A binder at this site on a bacterial cupin type-2 domain-containing protein faced a mixed chemical problem. Arginines and glutamates lay among hydrophobic side chains on the target's strands, while a glycine-containing turn offered little but backbone to hold.

Target sequence: MQTGHLLTPLPPAGPDEALDTLLARGGVRIERIVSFGQASPEGFWYDQAEDEFVVLLSGAATLRFDDGREVQLTPGVWVDIPAHCRHRVEATAAGEPTVWLAVFWPAEAGEAEADQTDRTT

Starting nanobody (VHH) sequence: DVQLVESGGGLVQAGGSLRLSCAASGFTGPFIYEYWGRQAPGKGREWVSDILISKGEIYYASSVKGRFTISRDNAKNTLYLQMNNLKPEDTALYYCVKIARGGGGSSLVVWGQGTQVTVSS

All structures and binding outcomes here were computed predictions, and none was measured experimentally. Residues are numbered sequentially along each chain, and "the parent" means the best design at the time.

## Variant 1: Y33L and D50E

Binder Y33, in CDR1, lay against target A24, R25, G27 and R29 and hydrogen-bonded to the backbone of G26 and G27. Binder D50, in CDR2, touched target R25 and bonded to the G26 backbone. Mutating them to leucine and glutamate was expected to reduce affinity greatly. No reliable binding pose emerged. Leucine lacks tyrosine's hydroxyl and glutamate reaches farther than aspartate, so either could have disturbed bonding to the turn.

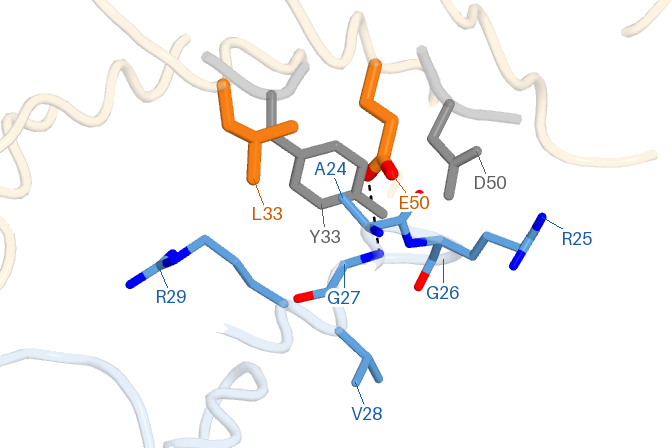
Y33L and D50E near target A24 to R29, with old side chains gray, new ones orange and target residues blue. The close-ups each come from a single predicted structure, whose polar contacts are dashed; the text follows the consensus of the predictions, so the two can differ.

## Variant 2: Y59E

In CDR2, Y59 both rested against target R25 and hydrogen-bonded to it. With glutamate there, predicted binding was sharply reduced, and the binder could not be placed with confidence. An acid beside an arginine can look attractive, but the ring's reach and flat surface probably mattered more than complementary charge.

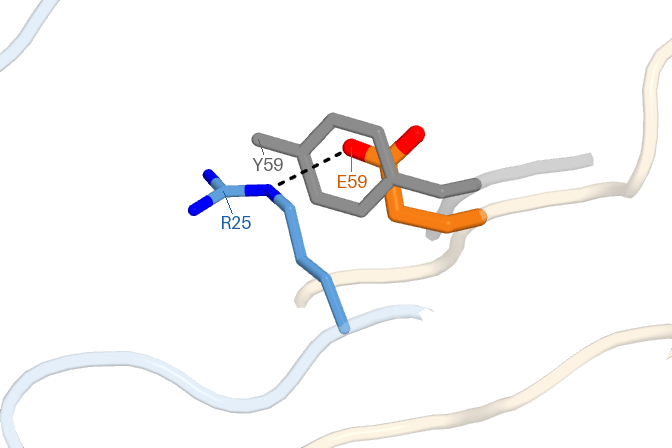
Y59E beside target R25.

## Variant 3: I99E and V109Y

Within CDR3, I99 leaned on target R29, and V109 on target E50. Introducing an acid and an aromatic ring was predicted to destabilize the complex severely. The new contacts were uncertain. Lost hydrophobic packing or crowding by tyrosine could have been responsible, but the two effects were not separated.

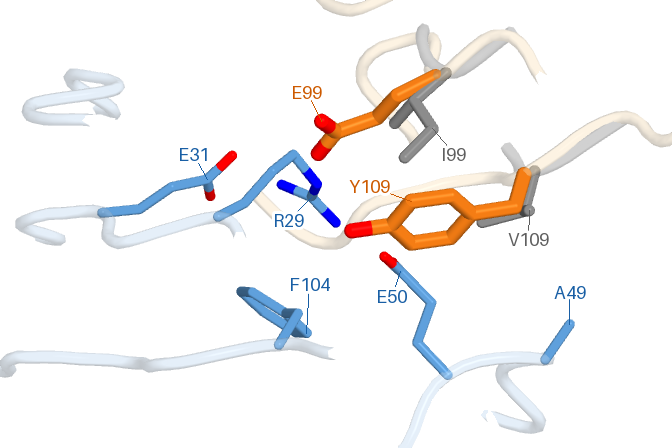
I99E and V109Y overlaid on the parent's pose, near target R29, E31 and E50.

## Variant 4: Y35R

The CDR1 residue Y35 covered target G27. Arginine in its place was predicted to be highly damaging and left no dependable pose. Glycine lets a ring lie close to the backbone, and a flexible, charged side chain was probably a poor substitute, particularly near target R25.

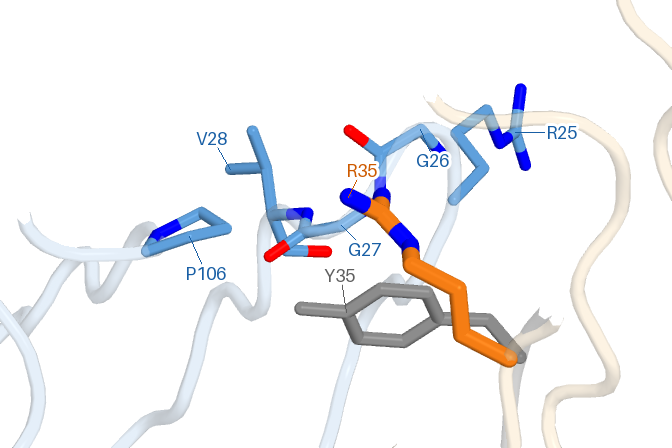
Y35R overlaid on the parent's pose, near target R25 to V28 and P106.

## Variant 5: D50Y and Y59L

Both binder positions contacted target R25, with D50 also bonding to the target's G26 backbone. Predicted binding fell steeply when they became tyrosine and leucine. The arrangement of the complex was unresolved. Together the mutations removed an acid and replaced two hydrogen-bonding groups, plausibly spoiling the fit around the arginine.

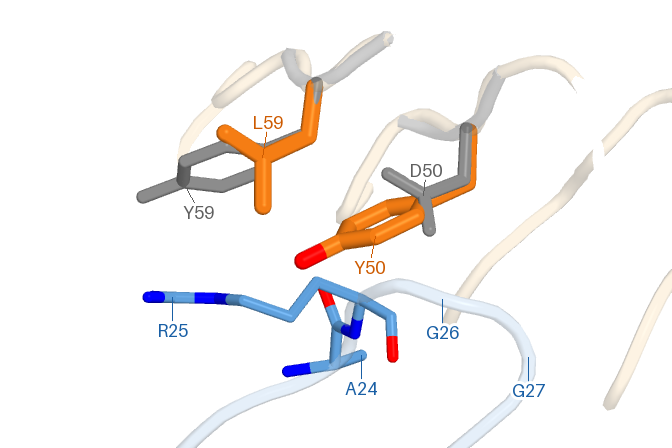
D50Y and Y59L overlaid on the parent's pose, beside target A24 to G27.

## Variant 6: I32V and Y35N

In CDR1, I32 only grazed target T21, R29 and E31, whereas Y35 sat against target G27. Shrinking both side chains was expected to reduce affinity substantially, and no trustworthy pose resulted. Loss of the ring would be consistent with variant 4, although a contribution from valine could not be excluded.

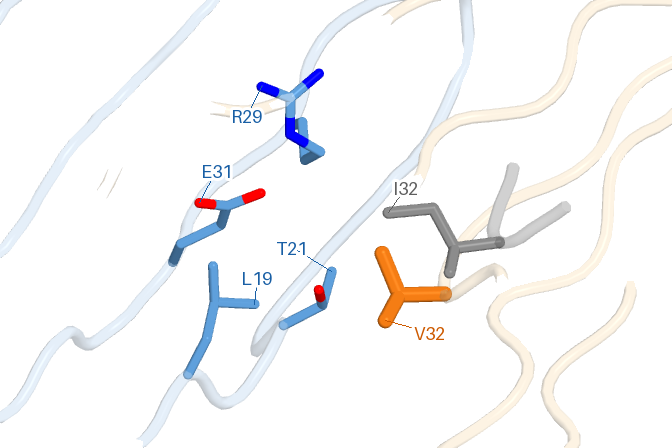
I32V near target L19, T21, R29 and E31.

## Variant 7: D50E and G105K

Binder D50 engaged target R25 and G26, while G105 in CDR3 brushed target L19 and Y46. Lengthening the acid and adding a lysine was predicted to destabilize the complex. The loss was milder than in variant 1, which shared D50E, but the pose was too uncertain to explain it. The starting design remained the parent.

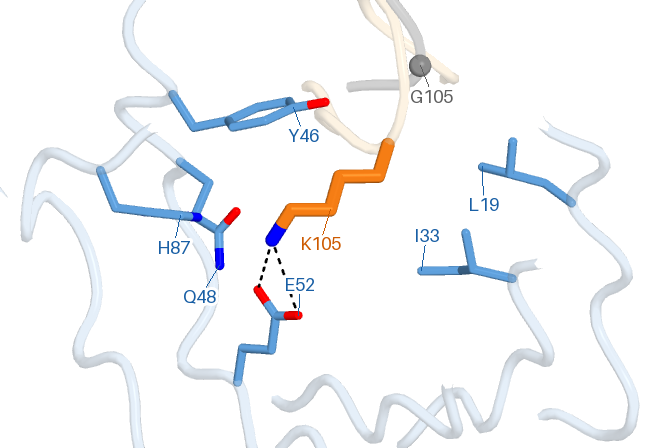
G105K near target L19, Y46, Q48 and E52.

## Variant 8: S106Q and S107Y

Two CDR3 serines were enlarged: S106, which touched target Y46, and S107, which hydrogen-bonded to target R29. The pair was expected to enhance affinity, and this variant became the parent.

Binder Q106 kept the contact with target Y46 and reached D47, bonding to its backbone. Binder Y107 spread across target R29, E31 and F104 and hydrogen-bonded to E31. Elsewhere, binder K55 gained a bond to the backbone of target T21. Larger polar side chains may have covered more surface while still bonding, but neither mutation could be credited alone.

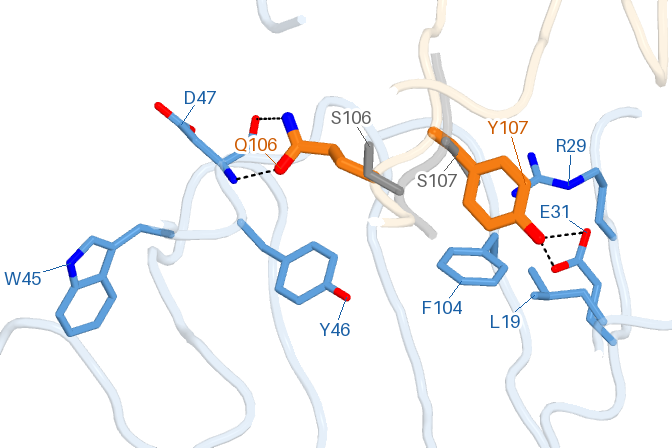
S106Q and S107Y with target R29, E31, Y46, D47 and F104.

## Variant 9: G102L and G104Y

In the new parent's CDR3, G102 had no persistent target contact, and G104 only skimmed target F44 and Y46. Predicted binding improved with leucine and tyrosine, and both were carried forward.

Binder L102 still had no steady partner, and Y104 only brushed target Y46. The pose shifted, however: binder R45 met target A109, and binder Q106 exchanged its contacts with target D47 for packing against F44. The new side chains' own contacts did not explain the gain, which may have come from a less flexible loop.

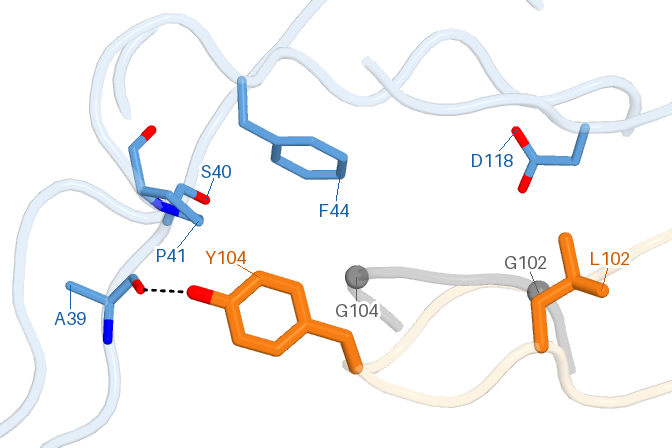
G102L and G104Y near target A39, S40, P41 and F44.

## Variant 10: Y107S

Binder Y107 now lay against target L19, R29, E31 and F104 and bonded to E31. Restoring serine left predicted binding essentially unchanged, and the parent kept its tyrosine.

Serine recovered the hydrogen bond to target R29, and binder Y104 settled against target F44. Binder R101 lost its bond to target T21 and approached the like charge of target R29. These changes may have balanced out. Despite its many contacts, the tyrosine appeared dispensable in this background.

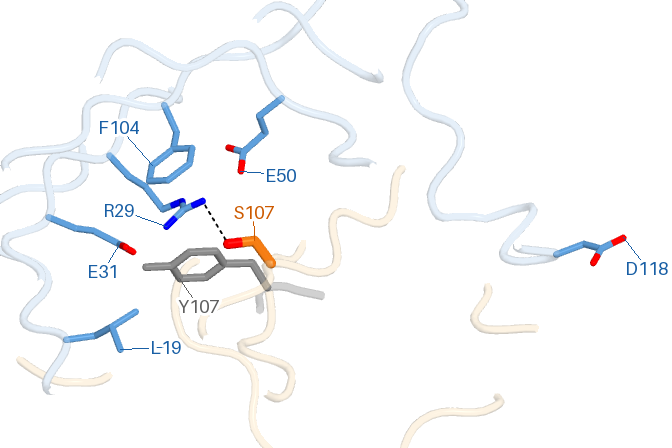
Y107S near target L19, R29, E31 and F104.

## Variant 11: D50S

Binder D50 still touched target R25 and bonded to the G26 backbone. Serine alone was predicted to be severely damaging, with no credible pose remaining. This isolated the importance of position 50. Serine can form hydrogen bonds, but probably lacked the reach or negative charge that suited aspartate to this spot.

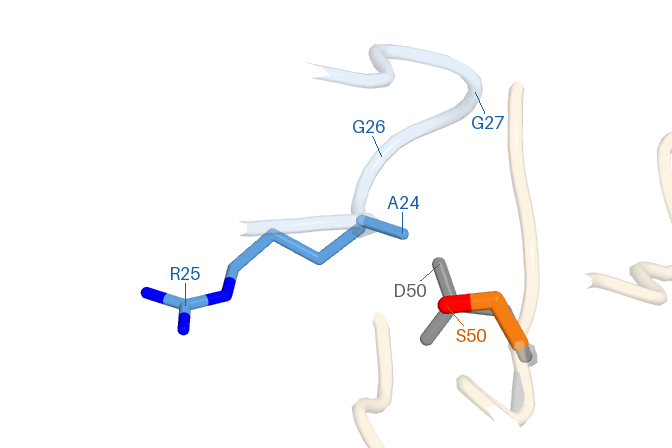
D50S beside target A24 to G27.

## Variant 12: G103A

The CDR3 residue G103 made no lasting contact with the target. Adding a methyl group was predicted to stabilize the complex, so G103A joined the parent.

Alanine made no steady contact either, but neighboring Y104 gained packing against target F44. That contact had also appeared in variant 10 without a net benefit, so it may not have been the whole explanation. Alanine permits fewer backbone conformations than glycine and perhaps favored the loop's bound shape.

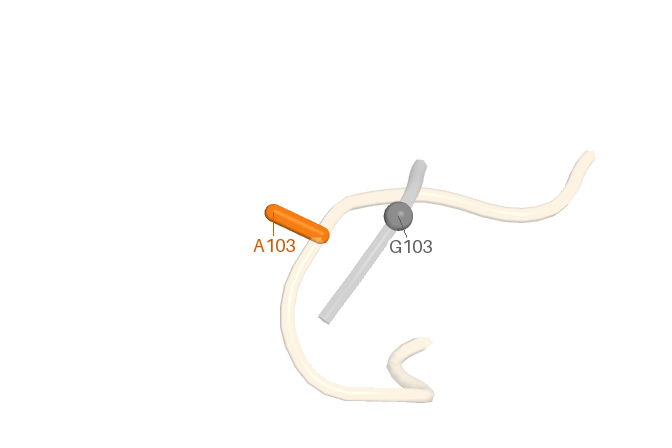
G103A, with no target residue close enough to be drawn.

## Variant 13: D50I and Y107N

Binder D50 held target R25 and G26, and binder Y107 covered target R29, E31 and F104. A large reduction in affinity was expected from isoleucine and asparagine at these positions. New contacts could not be assigned reliably. The earlier serine variants made loss of aspartate the likelier cause, though asparagine was never tested alone.

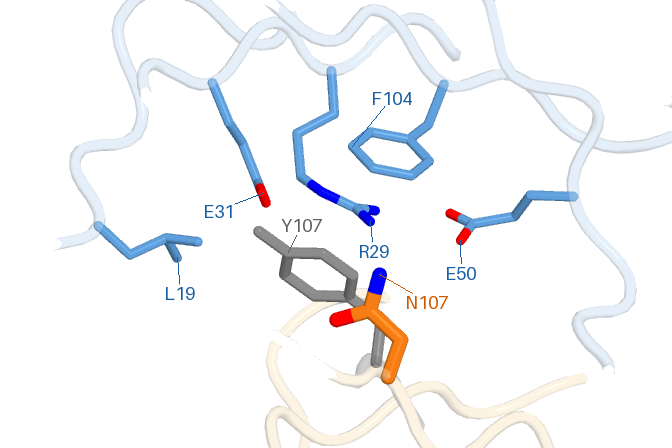
Y107N near target R29, E31 and F104.

## Variant 14: Y33M and Y59S

Binder Y33 touched target A24, G27 and R29 and bonded to the glycine turn, while binder Y59 engaged target R25. Replacing both rings greatly reduced predicted binding and left the pose in doubt. Methionine could not supply tyrosine's hydroxyl, and serine was probably too short to cover the arginine. Either might have accounted for the loss.

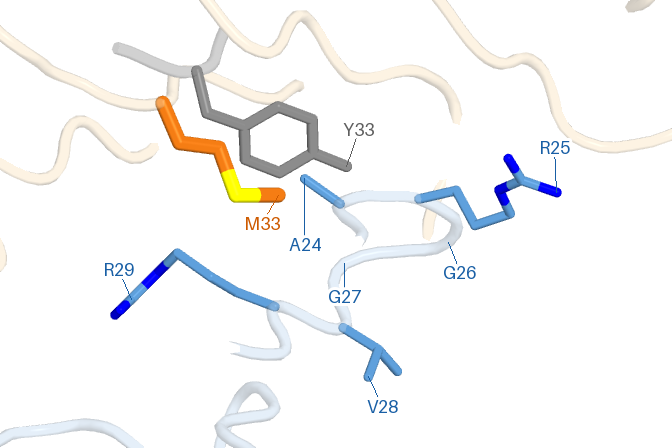
Y33M beside target A24 to R29.

## Variant 15: Y35M and D50W

Binder Y35 rested on target G27, and binder D50 met target R25 and G26. Methionine and tryptophan together were predicted to destabilize the complex strongly, so the parent was retained. No convincing pose was found. A bulky indole may have crowded the turn, and losing the tyrosine ring may have added to the cost.

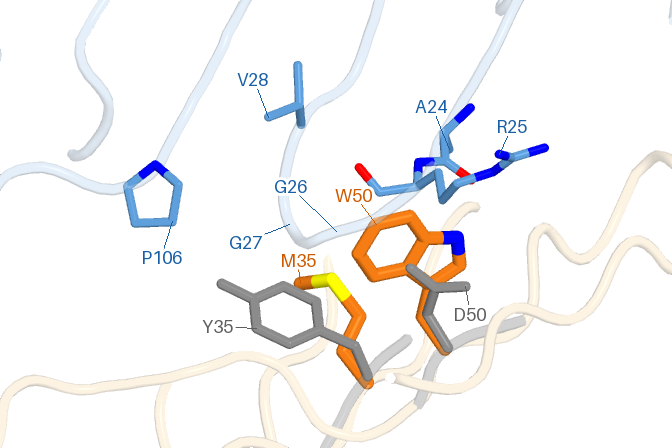
Y35M and D50W overlaid on the parent's pose, near target A24 to V28 and P106.

## What the predictions favored

The best design was variant 12, which carried G102L, G103A, G104Y, S106Q and S107Y, all in CDR3. Its predicted binding was greatly improved over the start, and its interface was modelled with confidence.

Final sequence: DVQLVESGGGLVQAGGSLRLSCAASGFTGPFIYEYWGRQAPGKGREWVSDILISKGEIYYASSVKGRFTISRDNAKNTLYLQMNNLKPEDTALYYCVKIARLAYGQYLVVWGQGTQVTVSS

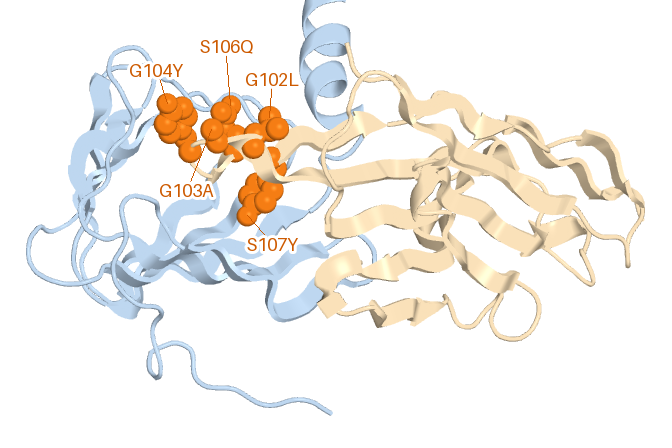
The whole final complex, with the target pale blue, the binder pale orange and side chains that differ from the start as orange spheres.

The predictions favored preserving the binder residues around target R25, G26 and G27: tyrosines at 35 and 59 for packing, and aspartate at 50 for a backbone hydrogen bond beside the arginine. Binder Y33, bonded to the turn, and hydrophobic I99, against target R29, also seemed worth keeping, although they were changed only in pairs.

In CDR3, the predictions favored leucine, alanine and tyrosine over glycines at 102 to 104, possibly for loop shape as much as contact. In the best design, binder Y104 and Q106 together covered target P41, F44 and Y46, and binder R101 formed a salt bridge with target E31. Binder position 107 accepted either tyrosine or serine, each with a hydrogen bond. The changes to avoid were trading the turn's tyrosines for charged side chains, even where the charge looked complementary, and replacing binder D50, since every variant that did so was predicted to bind more weakly.